# Mutating a nanobody against the CdiI immunity protein of Bacillus wiedmannii

The target, a CdiI immunity protein domain-containing protein: MDKIPPILLTNIDTLDAVFQFLAGTFHQDTFYEDALKELLEETHKEYLQDAIVFLSEFLKNDYSSEEKREYIRYSADGIYFEGLEITPLEWLENIVEILKQTVRVY

The starting nanobody, numbered sequentially like the target: QVQLVESGGGVVQAGGSLRLSCAASGSIRHVISYAWYRQAPGNVRRLVAAIVTLVDIENYEDSVRGRFTISRDNAENTVSLQMNSLKPEDTAIYYCNVLFNTEETGGPEESWGQGTQVTVSS

Modelled complex:
């Protein structure tokens, strides 16, 4: 029954970074669209580059898809995912690609 | 497979305007963003403008903000770039880009156009 992968015990820094980013960006009292716009327009490029790294590490980890979806939902608790047409996992994958596009400025 | 075709490039005098268009065709479940990039001779390809379709957010390179406007046409799967007050520094090959999901994959994919030349003379 205990199927928690060992990675949860060895990648605390990545999980904490993902939580701090998502909770800090997509918190309560902020419409999701406004929060994303602010992130893309006002955040230092270095911070976005760091986020791409730890979000991508999270997405590649050996967690099950359900574990990833639950962590994303927990972390971005200002988002009503049931109102979106995509899962929390799909949403985060799309966010990472949007961030990559934003930082491609040379 | 998603294919992009750009049009609307050409030669124009400084201060002039051009409008680029890009038509996307193929199997797309969701478009994540449309973007325009440009590449001047001897330089790397750089983002010019993007529109994040899920939330309708427009992002512009600082040097074009206020002069260029990105827009999309959902019915025709096209994206356009209106370029006003053109400067010689805007001379480049302009590339259309689409980030999208297909019905077959769970991950985002990217497709590029072949490019269209814009030349701005003094």
């Amino acid at each position: 029954m205990d199927k928690i992968p060992p990675i949860l015990l060895t990648n605390i820094d990545t999980l904490d970074a993902v939580f701090q980013f998502l909770a800090g960006t997509f918190h309560q009292d902020t419409f999701y669209e406004d929060a994303l716009k602010e992130l893309l327009e006002e955040t230092h490029k270095e911070y976005l580059q760091d986020a791409i790294v730890f979000l991508s590490e999270f997405l590649k980890n050996d967690y099950s898809s359900e574990e990833k979806r639950e962590y994303i939902r927990y972390s971005a608790d200002g988002i009503y995912f049931e109102g979106l047409e995509i899962t929390p996992l799909e949403w985060l994958e799309n966010i990472v690609e949007i961030l990559k596009q934003t930082v491609r400025v040379y | 497979q998603v294919q992009l075709v750009e049009s609307g490039g050409g030669v124009v005098q400084a201060g002039g305007s051009l409008r680029l268009s890009c038509a996307a065709s193929g199997s797309i479940r969701h478009v994540i963003s449309y973007a325009w990039y440009r590449q001047a001779p001897g330089n790397v390809r750089r983002l010019v403008a993007a529109i994040v379709t899920l939330v309708d957010i427009e992002n512009y390179e600082d040097s074009v903000r206020g002069r260029f406007t990105i827009s999309r046409d959902n019915a025709e799967n096209t994206v356009s770039l209106q370029m006003n007050s053109l400067k010689p520094e805007d001379t480049a090959i302009y590339y259309c880009n689409v980030l999208f999901n297909t019905e077959e994959t769970g991950g985002p994919e990217e497709s590029w156009g072949q490019g269209t030349q814009v030349t701005v003379s003094s």

Nothing here comes from a binding experiment; every structure and outcome is predicted.

## 1. S33H+A35V+V55I

Q: The binder's Ser33 hydrogen-bonds to target Gln101, Ala35 grazes that glutamine, and Val55 rests against target Glu33 and Leu36. Is S33H+A35V+V55I predicted to enhance affinity, reduce it or leave it unchanged?

A: Reduce it, so the starting design remains the baseline. No reliable binding arrangement emerges. All three side chains grow, which may crowd the interface, but none can be singled out.

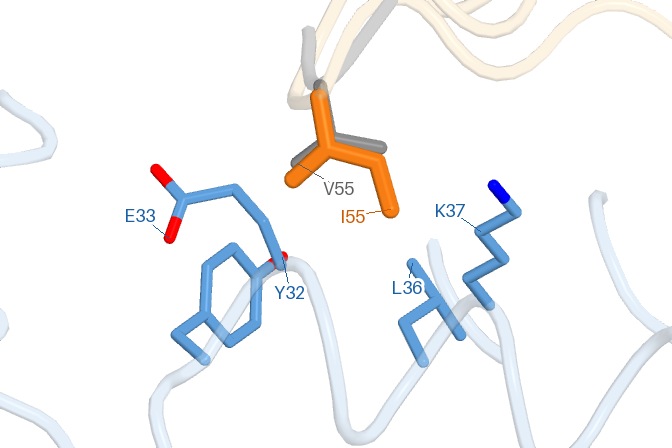
V55I beside target Tyr32, Glu33, Leu36 and Lys37, with the old side chain gray, the new one orange and the target's residues blue. Each close-up shows one of several predicted models, with close polar atoms joined by dashes; the discussion ignores those that don't recur across predictions.

## 2. I32L

Q: In CDR1, Ile32 lies against the target's Asn94 and Ile98. Might you tell me whether I32L makes a weaker binder?

A: Not weaker; far stronger in the prediction, and it becomes the baseline. Leu32 keeps only Asn94, while binder Leu47 gains target Arg104 and binder Val52 gains target Leu40. Moving the side chain's branch away from the backbone may let the whole nanobody settle better.

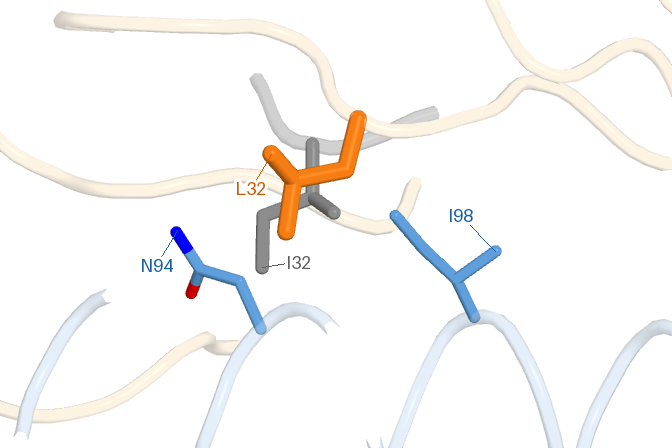
I32L with target Asn94 and Ile98.

## 3. H30R+V52I+G107A

Q: The binder's His30 has no lasting partner, Val52 meets target Leu40 and Ile98, and Gly107 brushes target Glu93. Could H30R+V52I+G107A weaken the interaction?

A: Unlikely; predicted binding stays similar, and the baseline stands. Arg30 only skims target Leu84, Glu85, Ile86 and Asn94, Ile52 and Ala107 keep the same neighbours, and binder Leu47 loses target Gln101. The added atoms seem to find little to grip.

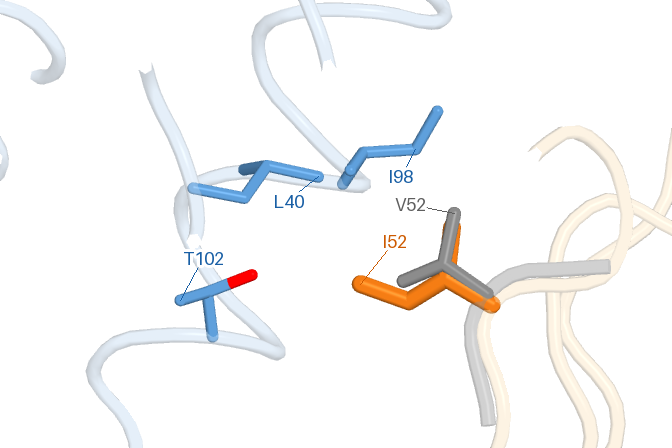
V52I with target Leu40, Ile98 and Thr102.

## 4. L32K+L54I+E110Q

Q: The binder's Leu32 touches target Asn94, Leu54 leans on target Tyr32 and Glu33, and Glu110 just reaches target Arg104. How would you categorise L32K+L54I+E110Q?

A: Strongly affinity-reducing, by prediction, with no dependable placement on the target. Lysine may bring charge into a spot suited to a hydrocarbon, and glutamine gives up the attraction to arginine, though these effects are not separated.

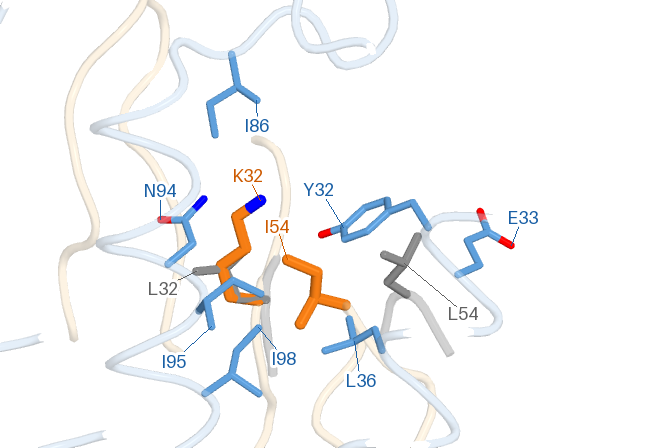
L54I and L32K laid onto the baseline's pose, near target Tyr32, Glu33, Asn94 and Ile98.

## 5. L32R+S33D+L54A

Q: Binder Leu32 meets target Asn94, Ser33 bonds to target Gln101, and Leu54 covers target Tyr32 and Glu33. Does L32R+S33D+L54A make a weaker binder?

A: Yes, much weaker in the model, and its position is uncertain. Two new charges in CDR1 may be costly to shield from water, while alanine removes most of a CDR2 contact surface.

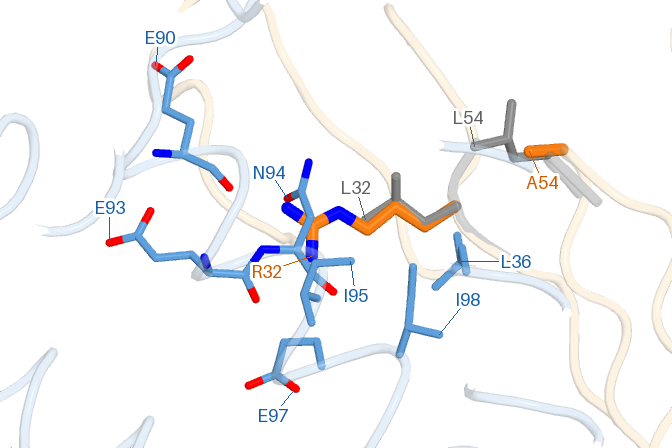
L32R and L54A laid onto the baseline's pose, near target Leu36, Asn94, Glu97 and Ile98.

## 6. V52I+L99I+G107S

Q: The binder's Val52 sits against target Leu40 and Ile98; in CDR3, Leu99 contacts target Glu97 and Gly107 grazes Glu93. Could V52I+L99I+G107S loosen binding?

A: Probably not; it is predicted to stay about level, and the baseline is kept. Ser107 hydrogen-bonds to target Glu93. Ile52 and Ile99 reach target Gln101, which gains hydrogen bonds from binder Tyr37 and Asn97 but loses Leu47. Ile99 leaves target Glu97, and binder Val55 leaves target Glu33. Gains and losses apparently cancel.

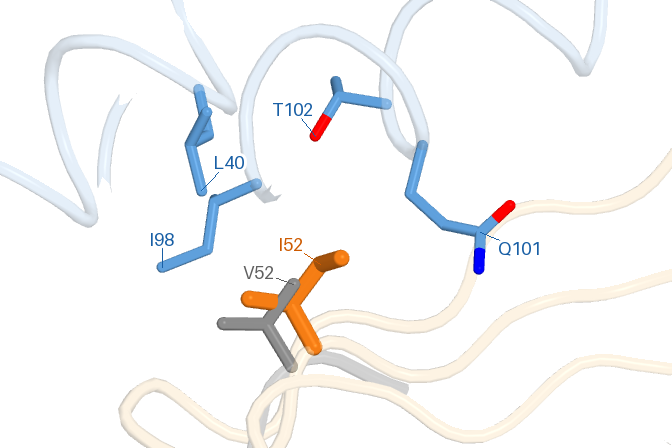
V52I with target Leu40, Ile98, Gln101 and Thr102.

## 7. L99I

Q: Take L99I alone, replacing the leucine that lies against target Glu97. Which category does it fall in?

A: Affinity-reducing, as computed. Ile99 again shifts to target Gln101, with the same new hydrogen bonds from binder Tyr37 and Asn97 and the same loss of Leu47. Those bonds seem not to repay the lost packing, so the accompanying mutations probably compensated in candidate 6.

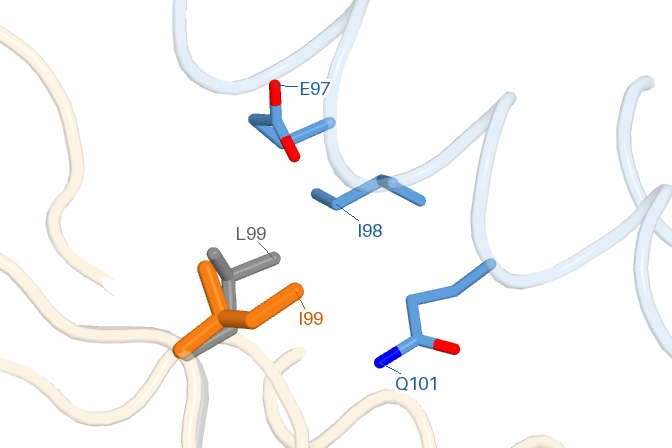
L99I with target Glu97, Ile98 and Gln101.

## 8. P108I

Q: Pro108 in CDR3 rests on the target's helical Glu93 and Glu97. I wonder, does P108I make a weaker binder?

A: Yes, a far weaker one is predicted. Ile108 keeps both glutamates and adds target Asn94, while binder Leu47 loses target Gln101. These contacts hardly explain the drop; proline's ring may hold the loop in shape.

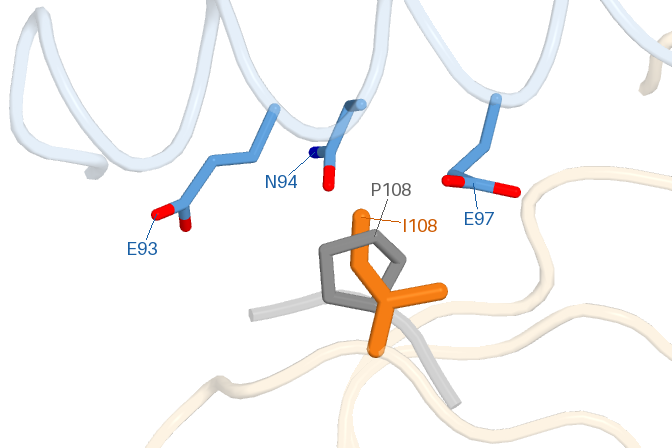
P108I with target Glu93, Asn94 and Glu97.

## 9. L32R+A35Y+L99G

Q: Binder Leu32, Ala35 and Leu99 face one target helix, touching Asn94, Gln101 (lightly) and Glu97 respectively. Could L32R+A35Y+L99G weaken the interaction?

A: Yes, it is expected to weaken it greatly, and no convincing complex forms. Arginine adds charge, tyrosine adds bulk and glycine removes a side chain; any could spoil the fit.

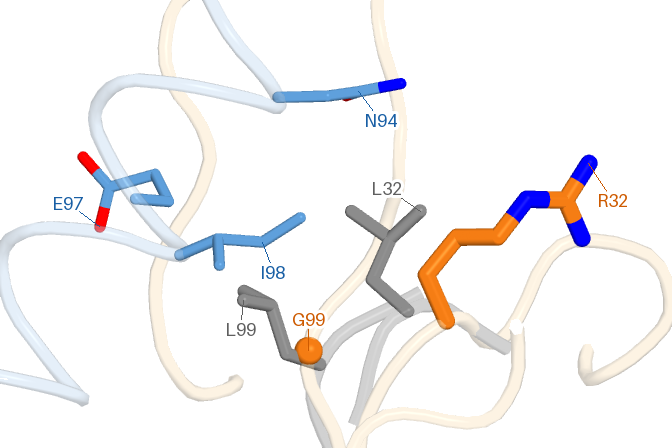
L32R and L99G laid onto the baseline's pose, near target Asn94, Glu97 and Ile98.

## 10. E110L

Q: The binder's Glu110 makes only faint contact with target Arg104. Is E110L enhancing, reducing or neutral for affinity?

A: Reducing, in the prediction. Leu110 finds no consistent partner. Opposite charges attract even without close contact, so the glutamate probably contributes more than its light touch suggests.

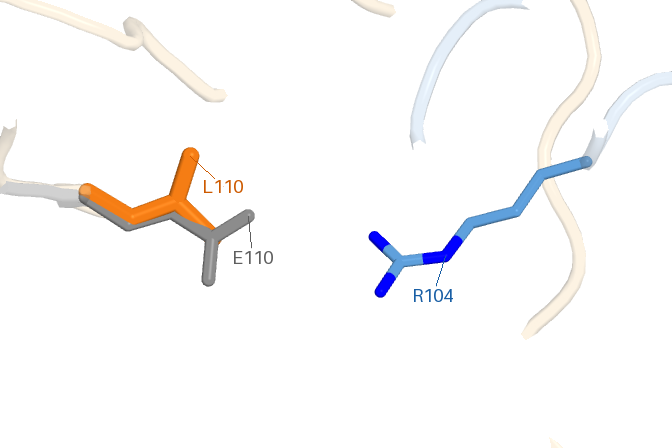
E110L with target Arg104.

## 11. P108M

Q: Methionine offers a flexible chain where the binder's Pro108 meets target Glu93 and Glu97. Would P108M give a weaker binder?

A: Yes, far weaker as modelled, without a trustworthy docked position. As with isoleucine, hydrophobicity alone seems no substitute for proline's compact shape and constrained backbone.

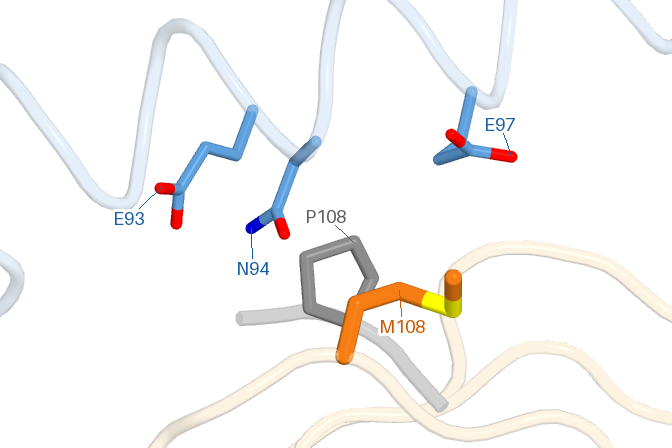
P108M with target Glu93, Asn94 and Glu97.

## 12. V52Y+N59M+P108H

Q: Binder Val52 contacts target Leu40 and Ile98, Asn59 contacts Val105, and Pro108 contacts Glu93 and Glu97. Could V52Y+N59M+P108H weaken binding?

A: Yes, the predicted loss is large. Tyr52 adds hydrogen bonds to target Gln101 and Thr102, His108 adds one to Asn94, and Met59 moves to Leu40 and Glu41. The nanobody shifts, gaining contacts elsewhere but pulling its Leu47 off target Gln101, Arg104 and Val105. Bulk may displace it, though losing proline could alone explain the decline.

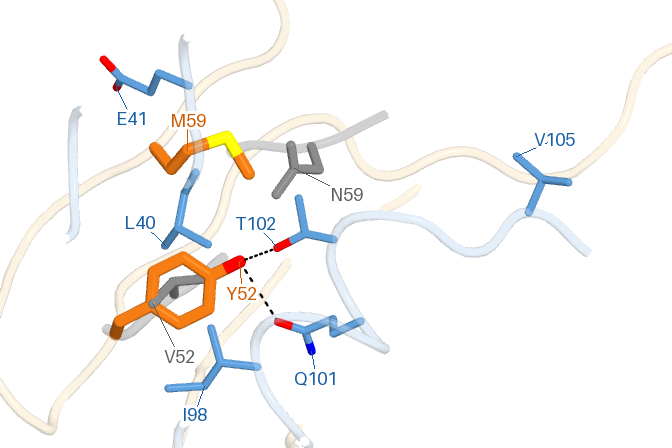
V52Y and N59M with target Leu40, Glu41, Ile98, Gln101, Thr102 and Val105.

## 13. P108T

Q: Threonine is small and polar. How would you categorise P108T, at the proline lying against target Glu93 and Glu97?

A: Sharply affinity-reducing in the model. Thr108 keeps target Glu97 and hydrogen-bonds to Asn94 but leaves Glu93, and binder Leu54 loses target Glu33. A new bond apparently cannot replace the ring.

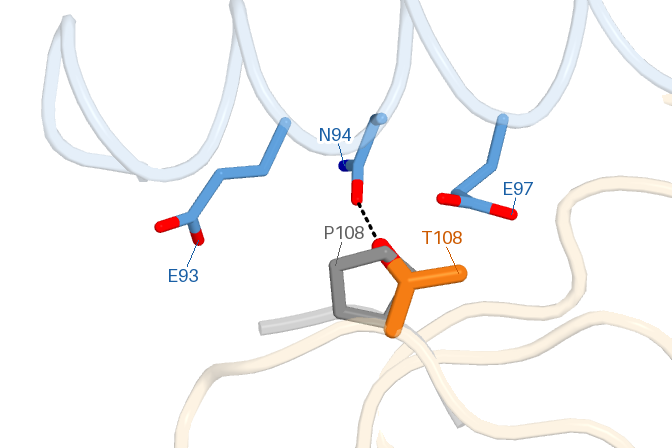
P108T with target Glu93, Asn94 and Glu97.

## 14. H30R+L54E+I57L

Q: The binder's His30 lacks a stable contact, Leu54 lies against target Tyr32 and Glu33, and Ile57 against target Lys37 and Glu41. Might H30R+L54E+I57L make a weaker binder?

A: Not weaker; stronger, in fact, by prediction, and this is the new baseline. Arg30 hydrogen-bonds to the backbone of target Leu84 and Glu85. Glu54 both touches and hydrogen-bonds to target Tyr32, and Leu57 meets target Leu40 and Glu41, although binder Leu47 loses target Gln101. Polar anchors and better hydrophobic packing may cooperate; H30R brought no net gain with different companions in candidate 3.

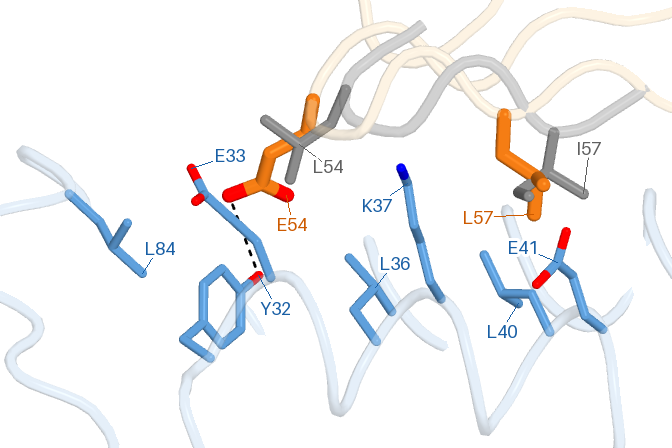
L54E and I57L with target Tyr32, Glu33, Lys37, Leu40 and Glu41.

## 15. S33D+N59D+P108D

Q: Binder Ser33 bonds to target Gln101, Asn59 touches Val105, and Pro108 meets Glu93 and Glu97. Could S33D+N59D+P108D weaken the interaction?

A: Yes, severely in the prediction, leaving no well-defined complex. Three aspartates approach an already acidic surface. Asp108 would probably repel its neighbouring glutamates, besides costing the loop its proline.

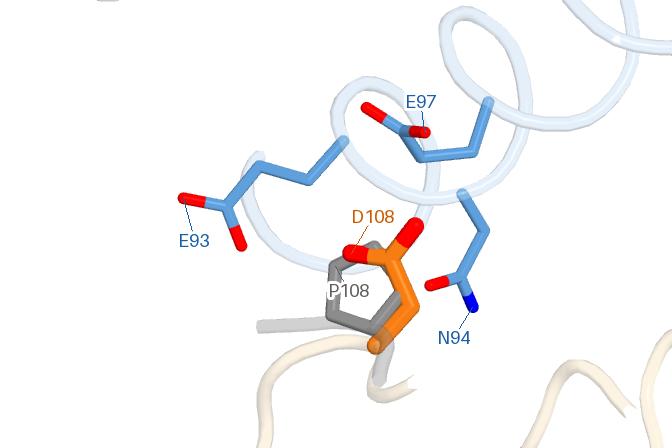
P108D laid onto the baseline's pose, near target Glu93, Asn94 and Glu97.

## 16. R30Y

Q: The binder's Arg30 now bonds to the backbone of target Leu84 and Glu85. Where does R30Y belong: enhancing, reducing or neutral?

A: It is predicted to reduce affinity. Tyr30 hydrogen-bonds to target Glu90 and Asn94 instead. Arginine's reach and positive charge probably suit the backbone oxygens of this acidic corner better.

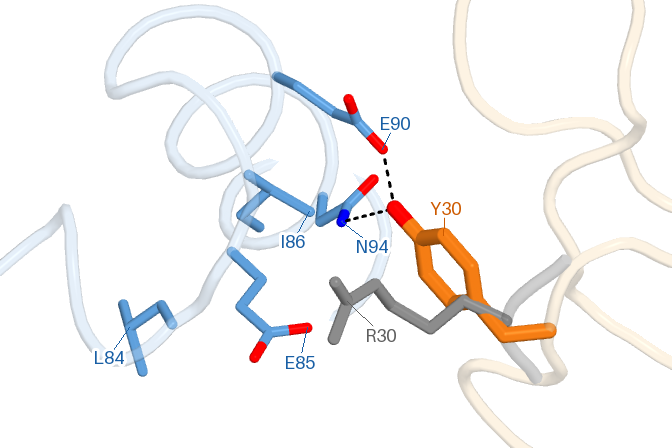
R30Y with target Leu84, Glu85, Ile86, Glu90 and Asn94.

## 17. N101G

Q: Asn101 in CDR3 hydrogen-bonds to the target's Asn94. Can you tell me whether N101G makes a weaker binder?

A: Yes, weaker as computed. Gly101 scarcely reaches Asn94. Binder Thr102 gains bonds to target Glu93 and Asn94, and Leu32 gains Ile98, but binder Arg29 loses its salt bridge to target Glu90 and Pro108 leaves Glu93. The asparagine probably helps organise the neighbouring contacts.

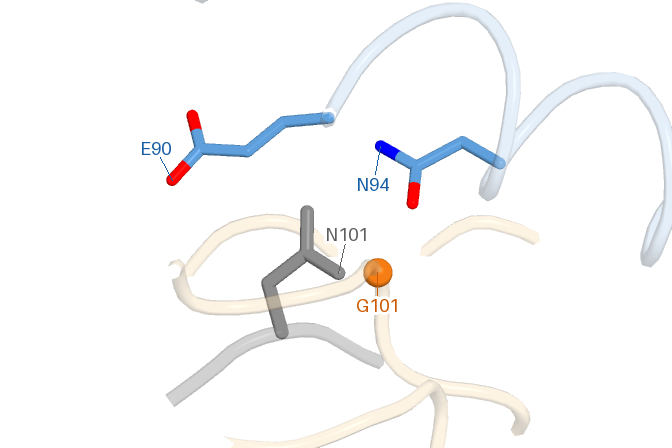
N101G with target Glu90 and Asn94.

## 18. S33D+E54M+V55G

Q: Binder Ser33 bonds to target Gln101, Glu54 bonds to target Tyr32, and Val55 nestles against target Glu33 and Leu36. Could S33D+E54M+V55G weaken binding?

A: Yes, a large weakening is expected. Asp33 keeps its bond, but Met54 merely touches Tyr32 and Gly55 has no lasting contact. Binder Val44 and Leu57 gain neighbours, while Arg30, Leu47 and Val52 lose target Leu84, Val105 and Leu40 respectively. A loosened CDR2 is plausible, though the aspartate may also contribute.

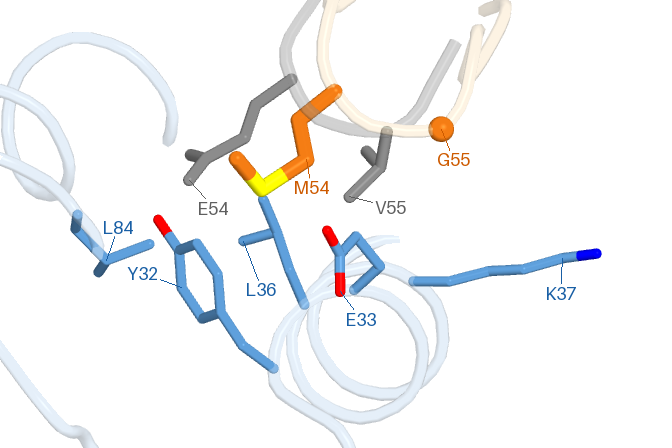
E54M and V55G with target Tyr32, Glu33, Leu36 and Lys37.

## What this target wants

The best design is candidate 14, carrying H30R+I32L+L54E+I57L, with a confidently modelled interface and far better predicted binding than the start: QVQLVESGGGVVQAGGSLRLSCAASGSIRRVLSYAWYRQAPGNVRRLVAAIVTEVDLENYEDSVRGRFTISRDNAENTVSLQMNSLKPEDTAIYYCNVLFNTEETGGPEESWGQGTQVTVSS

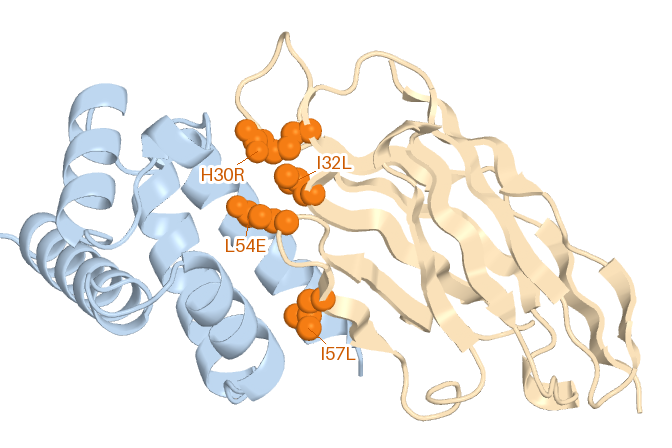
The final complex, with the target pale blue, the binder pale orange and side chains that differ from the start as orange spheres.

Along the target helix running from Glu90 to Val105, the predictions favor binder Leu32 against Asn94, Leu99 against Glu97, and Pro108 over Glu93 and Glu97. Shape matters: leucine beats isoleucine at both 32 and 99, and every candidate replacing Pro108 fares far worse. Across target Leu36, Leu40 and Ile98, they favor moderate hydrophobic side chains: Val52, Val55 and Leu57, with isoleucine apparently tolerated at 52.

Polar contacts complete the modelled interface. Binder Arg29 pairs with target Glu90, and Glu110 with Arg104, which binder Tyr37 also bonds. Binder Arg30 holds the backbone of target Leu84 and Glu85, while Ser33, Glu54 and Asn101 hydrogen-bond to target Gln101, Tyr32 and Asn94 respectively.

The predictions discourage stripping away the binder's Asn101 side chain or the charges at 30 and 110. Less certainly, since these mutations come only in combinations, they discourage charge at 32, aspartate at 33, bulk at 35 and glycine at 55 or 99. Above all, they favor preserving the fit, because an extra hydrogen bond often accompanies weaker predicted binding.